# Reading a minibinder interface on a VOC domain protein

The binder covers a patch of β-strands on a VOC domain-containing protein from Bacteroidota, along with neighboring loops and a short helical stretch. This surface mixes nonpolar side chains with polar and charged ones. The binder itself is a helical miniprotein of 65 residues.

Target sequence, possibly one domain of the protein: MNLNHLNLSVPDLAAARSFFETYLEFTCVDSKQNEVLSVLHGDNGFILVLMSEKMNREGNHRYPDSFHIGFYLTDEQEVLNKFDQFSSAGLVMEHAPQRIRKVFGFYYMHQNILIEIVCELNEVID

Starting binder: GKDLYDEFLEAAQSDDPEAAYERVKNFIEREVKENNLSEEKAEFLFTILRIVFAGLFPDWMRSQQ

The predicted pose of the binder on its target:
């Protein structure tokens, strides 16, 4: 069983599309500019649908504090490279990458969606 | 003219999920035929239709067989 798709509601569709494409390795498969929704491909056929708040039927609500999505990178150097990319672009992270239990990484808040970017650590940590 | 995104937005505002679904489905079918879209592209558009409507009308989608 594979996670096939995710729908996310966002206040600024163009900014969200740009963020996921530029920083998280998604590819927008719909090149037509619009204010309704964007469809992006991730790894292994994963589908991300970014939906404008205009599509919401029962009001516009913030995601709960515990809601987040996580991305696993290969190793600590890739996490550091990603952090440098975010930082150089002026994105604000509350903390630099750090060890959290068995992972190493950082968090970024994009349009009230918490993004976790980590790698797994070796079982033997020196 | 109206495009697929305009059709989705109108569907989001509808009180009749079945009629809205059929309207968007028919729009896609016409686009596929009139533009000779590949089978792969057509299947992608129908997949997006299903995914979007599962978000818009989850209770209606669960009742479909």
């Amino acid at each position: 069983m594979n996670l096939n798709h995710l729908n996310l509601s966002v206040p600024d569709l163009a900014a969200a599309r740009s963020f996921f494409e530029t920083y998280l390795e998604f590819t927008c498969v719909d090149s037509k500019q619009n204010e309704v929704l964007s469809v992006l491909h991730g790894d292994n056929g994963f589908i991300l649908v970014l939906m404008s708040e205009k599509m919401n039927r029962e009001g516009n609500h913030r995601y709960p504090d515990s809601f987040h999505i996580g991305f696993y990178l290969t190793d600590e150097q890739e996490v550091l490279n990603k952090f440098d990319q975010f930082s150089s672009a002026g994105l604000v992270m509350e903390h630099a990458p750090q060890r959290i239990r068995k992972v190493f990484g950082f968090y970024y808040m994009h349009q009230n969606i918490l993004i976790e970017i980590v790698c797994e650590l070796n079982e033997v940590i020196d | 003219g109206k495009d697929l995104y305009d059709e989705f937005l109108e569907a989001a505002q509808s009180d009749d999920p079945e009629a809205a679904y059929e309207r968007v489905k028919n729009f896609i079918e016409r686009e596929v035929k009139e533009n000779n879209l590949s089978e792969e592209k057509a299947e992608f558009l129908f997949t997006i239709l299903r995914i979007v409507f599962a978000g818009l009308f989850p209770d209606w989608m669960r009742s479909q067989q």

Every structure and binding effect described here is inferred by computation, not observed. Each candidate adds mutations to the working design, the best binder so far, and is compared with it.

## 1. Y5F/F57N

What do these two aromatic substitutions do?

Result: Predicted affinity decreases. Binder Phe5 still packs against the target but lacks the hydroxyl that bonds Tyr5 to target Asp30. Binder Asn57 loses Phe57's contact with target Arg57, and binder Ala12's backbone hydrogen bond to that arginine also disappears.

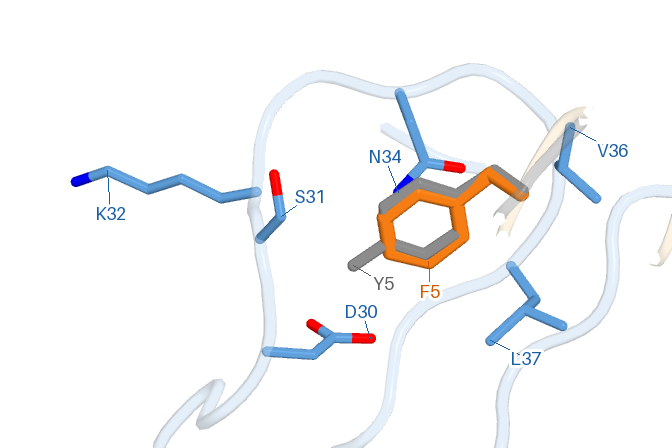
Y5F near target Asp30, Asn34, Val36 and Leu37, with the old side chain gray, the new one orange and target residues blue. Only one of the repeated predictions is pictured each time, with dashes for its possible hydrogen bonds; only those that persist from model to model count as bonds in the text.

## 2. A12S/F44Y/I51K/L56S

How do four more polar side chains fare?

Result: Binding is predicted to weaken greatly, with no reliable placement of the binder. The original residues all touch nonpolar target side chains, including Met55, Val39 and Ile47, which plausibly make poor partners for polar groups.

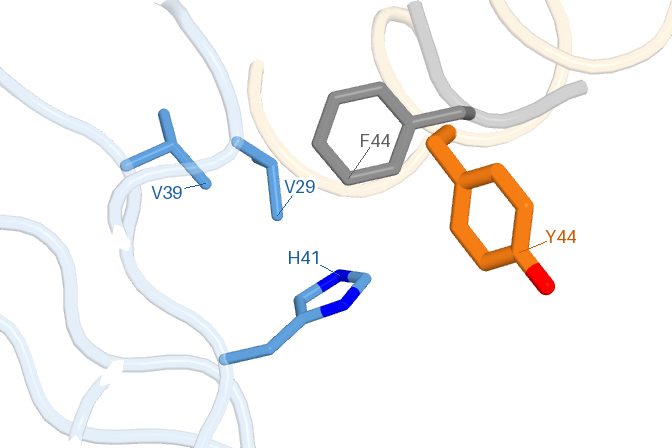
F44Y overlaid on the earlier pose, near target Val29, Val39 and His41.

## 3. Y5T/T47G/R50N/I51T

What follows from shrinking these four residues?

Result: Predicted affinity decreases sharply, and the pose becomes uncertain. Binder Thr47 and Arg50 only graze the target, so losing the better-packed Tyr5 and Ile51 seems likelier to matter. Glycine may also loosen the helix.

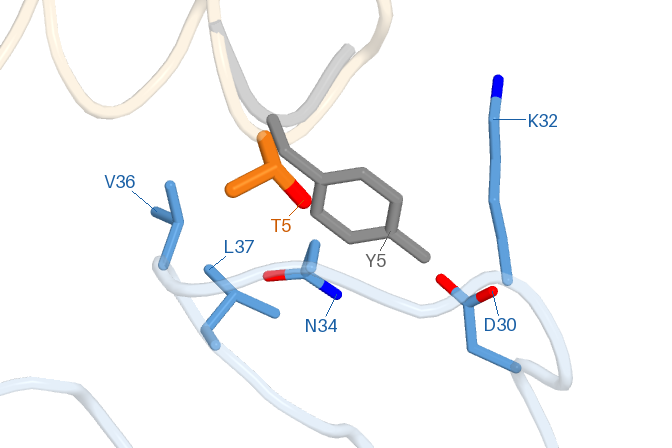
Y5T overlaid on the earlier pose, near target Asp30, Asn34, Val36 and Leu37.

## 4. Y5E/L9K

What happens with two new charges in the first helix?

Result: The pair is predicted to weaken binding. Binder Glu5 gives up target Asp30 and Leu37. It bonds to the backbone of target Glu35 but sits near that residue's like charge. Binder Lys9 keeps Leu9's contact with target Val36 and loses Lys54.

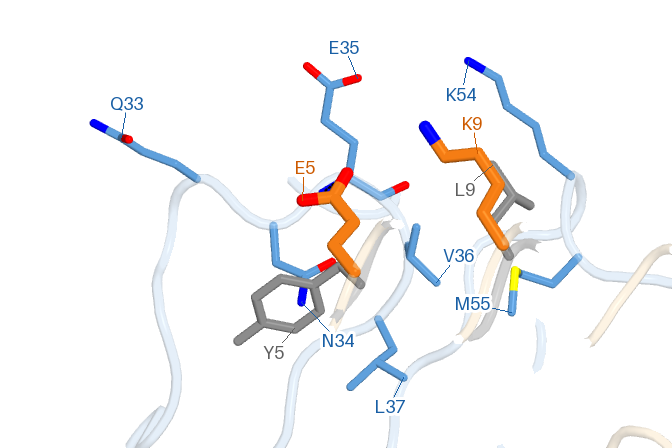
Y5E/L9K near target Asn34, Glu35, Val36 and Lys54.

## 5. D3Y/L9I/L56A/F57L

How does this mix of uncharged replacements perform?

Result: A large decrease in affinity is predicted, without a dependable pose. Shrinking binder Leu56 and Phe57 may strip packing from target Met55 and Arg57, though no single mutation can be blamed.

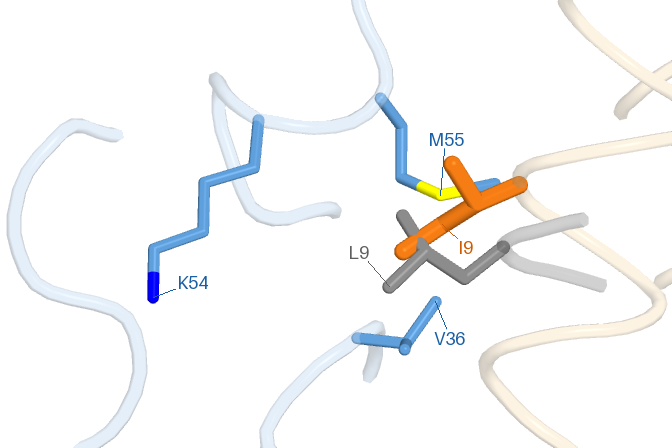
L9I near target Val36, Lys54 and Met55.

## 6. D3N/I51E

What if one acid is removed and another introduced?

Result: Binding is predicted to weaken severely, and the model cannot place the binder confidently. Binder Asp3 has no steady target contact, whereas Ile51 rests on target His5 and Ile47. Burying a charge there is the likelier problem.

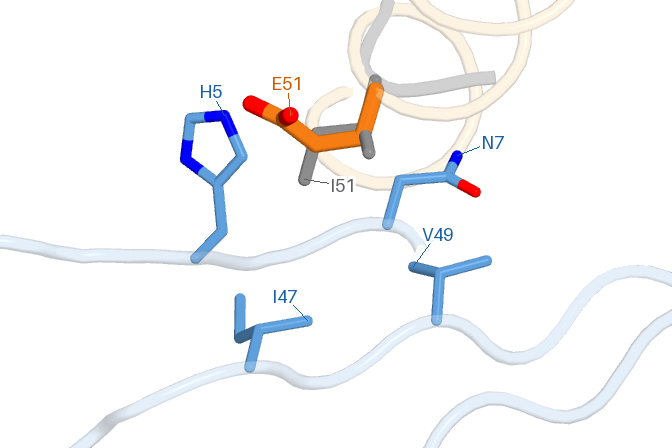
I51E near target His5, Asn7, Ile47 and Val49.

## 7. I48F/I51V

How does resizing two isoleucines affect binding?

Result: Predicted affinity decreases steeply, leaving no trustworthy pose. Both replacements are nonpolar, which points to shape. Binder Phe48 may crowd target Val39, while Val51 may fall short of target His5 and Ile47.

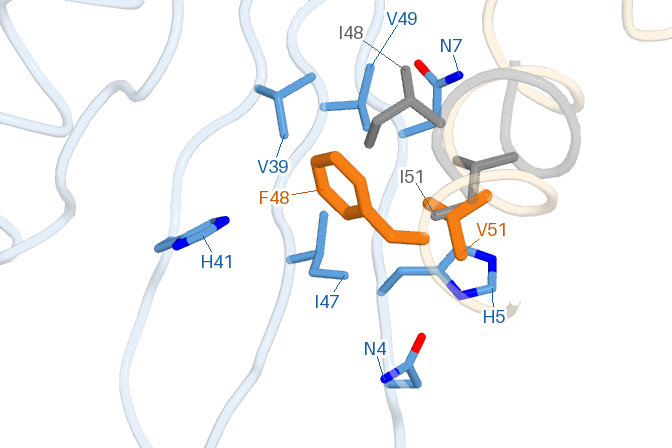
I48F/I51V near target His5, Val39, Ile47 and Val49.

## 8. F8L/L9A

What does trimming two adjacent residues do?

Result: It is predicted to weaken binding. Binder Leu8 only brushes target Leu37, where Phe8 packs, and Ala9 cannot reach target Lys54. The pose shifts, and binder Tyr5 loses its hydrogen bond to target Asp30.

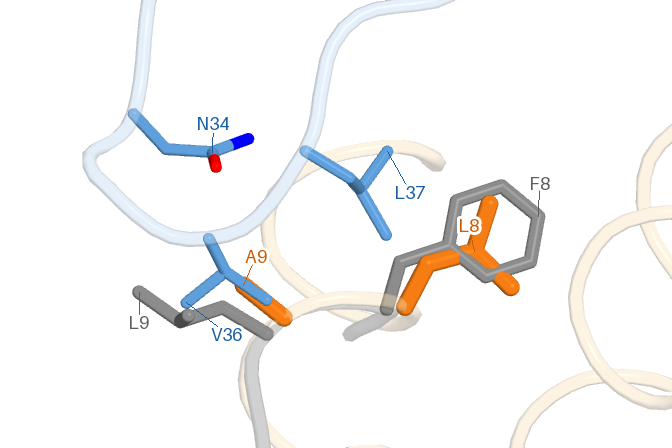
F8L/L9A near target Asn34, Val36 and Leu37, with the old binder overlaid on the new pose.

## 9. A12D/F44I

How do an acid and a branched side chain fare?

Result: Predicted affinity decreases greatly, and no convincing pose emerges. Despite nearby target Arg57, binder Asp12 may be unsuited to Ala12's spot against target Met55. Binder Ile44 may also miss Phe44's contacts with target Val29 and Val39.

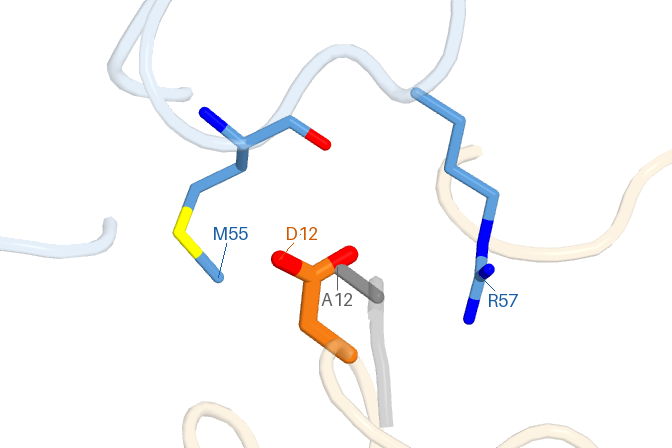
A12D near target Met55 and Arg57.

## 10. I51D/L56D

What do two aspartates in the third helix do?

Result: They are predicted to weaken binding drastically, with the pose left in doubt. Packing against target Ile47 and Met55, as the original residues do, would probably cost these carboxylates their contact with water.

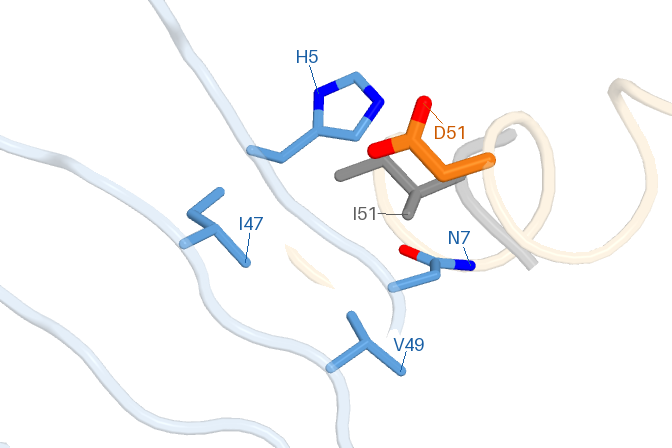
I51D overlaid on the earlier pose, near target His5, Asn7, Ile47 and Val49.

## 11. F8Y/N36G/F44L/R62A

What is the effect of these scattered mutations?

Result: Predicted affinity increases, and this candidate becomes the working design. Binder Tyr8 keeps target Leu37 and also reaches Met55, while the smaller Leu44 only skims target Val29 and His41. Binder positions 36 and 62 make no steady target contact. Tyr8's extra reach may help, but it is not tested alone.

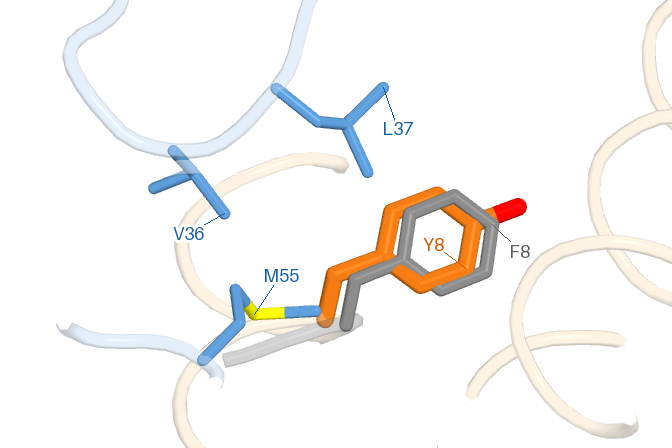
F8Y near target Val36, Leu37 and Met55.

## 12. Y5A/F57H

How do alanine and histidine compare with the rings they replace?

Result: Binding is predicted to weaken substantially. Binder Ala5 touches only target Asn34, forfeiting Tyr5's broad packing and its hydrogen bonds to target Asp30 and the Ser31 backbone. Binder His57 still meets target Arg57, so position 5 is the stronger suspect.

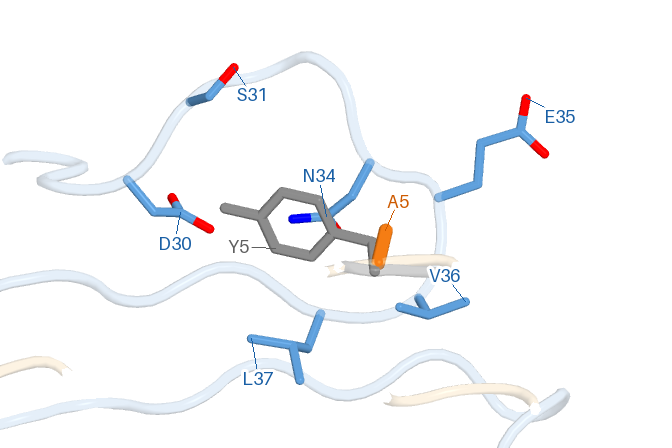
Y5A near target Asp30, Ser31, Asn34, Val36 and Leu37.

## 13. L44I/L56M

What comes of exchanging two leucines?

Result: Predicted affinity decreases. Binder Ile44 has no lasting target contact. Binder Met56 retains target Met55 and the backbone bond to target Arg57, but no longer packs against the arginine. Binder Tyr8 also loses target Met55.

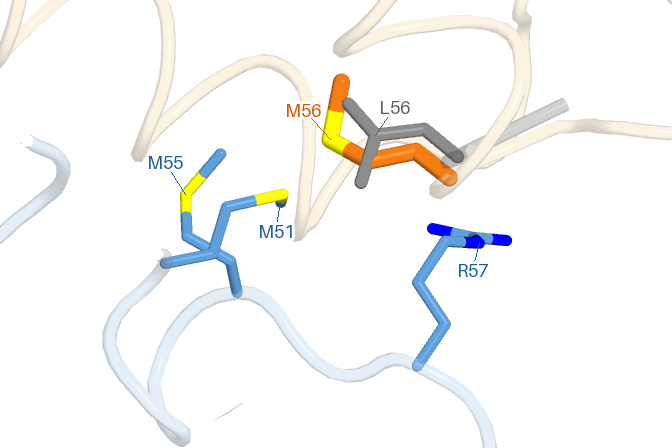
L56M near target Met51, Met55 and Arg57.

## 14. I48V/G55A

What if one position loses a carbon and another gains one?

Result: The pair is predicted to strengthen binding and joins the working design. Binder Val48 keeps target Val39, and Ala55 adds packing on target Met51. Alanine also suits helices better than glycine. Binder Ile51 trades target Ile47 for Asn7 and Val49, and binder Asp3 gains a salt bridge to target Lys32.

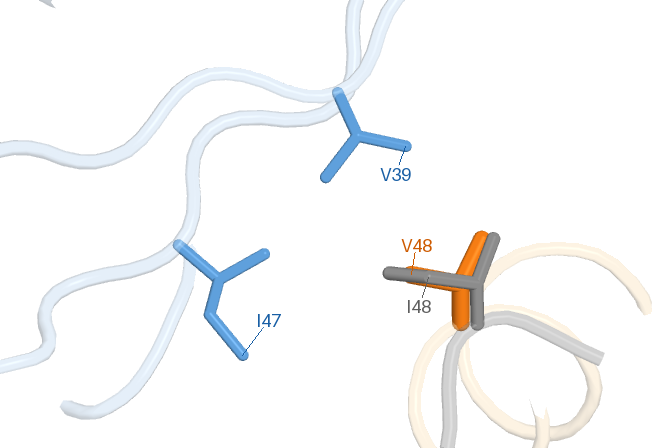
I48V near target Val39 and Ile47.

## 15. L37A/L56I

How do these two leucine substitutions fare?

Result: Predicted affinity increases, so both enter the working design. Binder position 37 makes no steady target contact before or after. Binder Ile56 keeps its packing and backbone bond with target Arg57 but leaves Met55. Binder Tyr5 engages target Ser31, while Asp3's salt bridge disappears. These mixed changes do not clearly explain the gain.

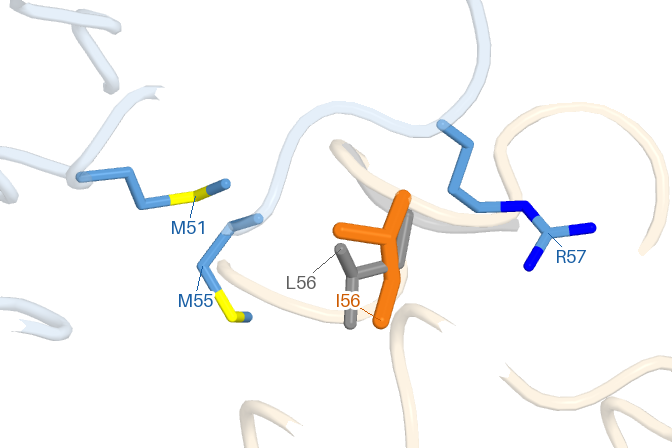
L56I near target Met51, Met55 and Arg57.

## 16. A12K/R50H

What does adding a lysine and replacing an arginine do?

Result: It is predicted to weaken binding considerably. Binder Lys12 adds a hydrogen bond to the target Lys54 backbone, and His50 stays out of contact. However, binder Tyr5 loses target Ser31, and Tyr8 loses target Met55. Positive charge near target Lys54 and Arg57 may be unfavorable.

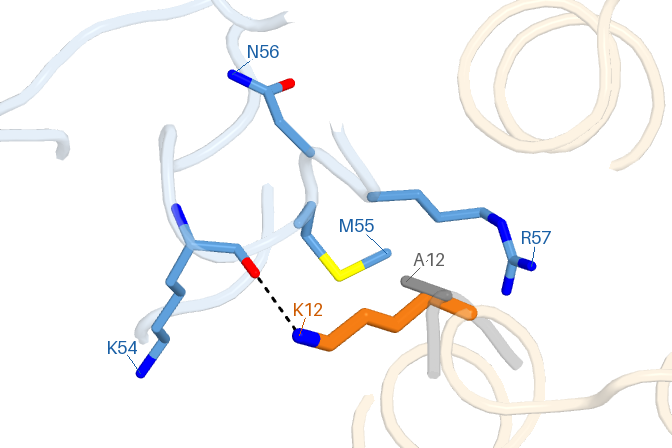
A12K near target Lys54, Met55 and Arg57.

## 17. L9F/A12M

How do two larger nonpolar residues perform?

Result: Predicted affinity is essentially unchanged, and the working design stays. Binder Phe9 swaps target Val36 for Met55, and Met12 adds packing on target Arg57. Binder Tyr8 and Ile56 lose their packing on Met55 and Arg57, respectively, so gains and losses may cancel.

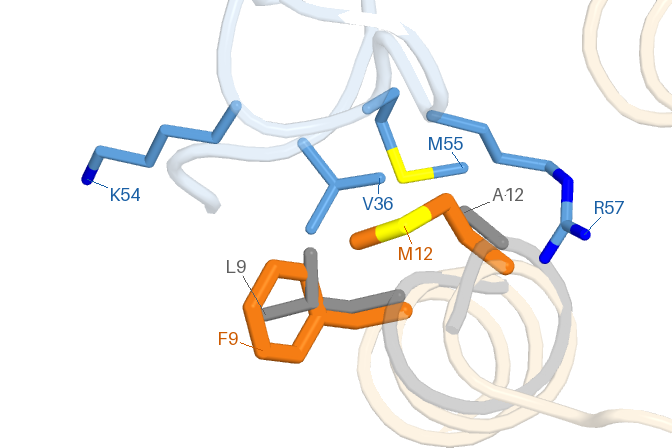
L9F/A12M near target Val36, Lys54, Met55 and Arg57.

## 18. Y5S/S14L

What happens when serine enters one position and leaves another?

Result: Binding is predicted to weaken. Binder Ser5 touches only target Asn34 and Val36, and its short side chain makes neither of Tyr5's hydrogen bonds. Binder Leu14 preserves the backbone bond to target Arg57, an interaction that needs no particular side chain.

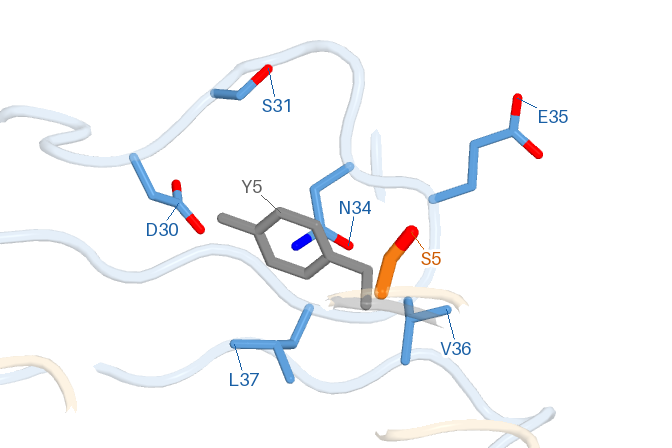
Y5S near target Asp30, Ser31, Asn34, Val36 and Leu37.

## The final design

Candidate 15 is the best overall, carrying F8Y/N36G/L37A/F44L/I48V/G55A/L56I/R62A. It is predicted to bind far more strongly than the starting binder, with a confidently modelled interface.

Final binder: GKDLYDEYLEAAQSDDPEAAYERVKNFIEREVKENGASEEKAELLFTVLRIVFAAIFPDWMASQQ

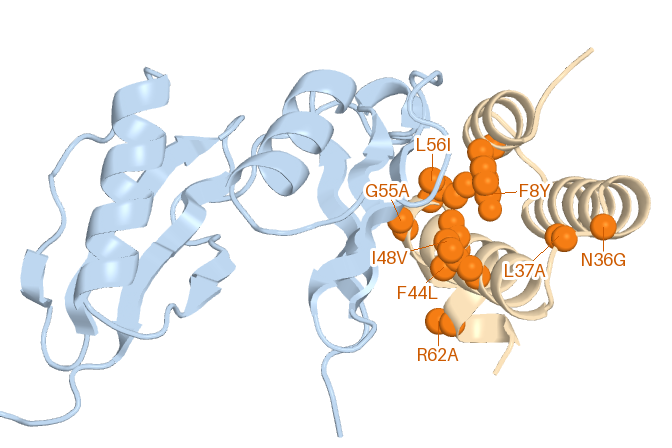
The final complex, with the target pale blue, the binder pale orange and side chains that differ from the start as orange spheres.

## What this target wants

Because mutations arrive in groups, preferences at single positions remain inferences.

In the binder's first helix, the predictions favor Tyr5, which packs on target Asn34, Val36 and Leu37 and hydrogen-bonds to Asp30 and Ser31. Every candidate replacing it has lower predicted affinity. They also favor an aromatic residue at binder position 8, spanning target Leu37 and Met55, and leucine at 9 and alanine at 12, where phenylalanine and methionine are tolerated together.

Over the target's strands, the predictions favor closely fitted aliphatic side chains: binder Leu44 and Val48 on target Val39, Ile51 on target His5, Asn7 and Val49, and Ala55 on target Met51. Target Arg57 takes backbone hydrogen bonds from binder positions 12, 14 and 56, and packing from Ile56 and Phe57.

The predictions disfavor polar or charged residues at binder positions 9, 12, 51 and 56, and any tested replacement of Tyr5 or Ile51. Staying nonpolar is not enough, since candidates with Ile44, Phe48 or Val51 also lose predicted affinity.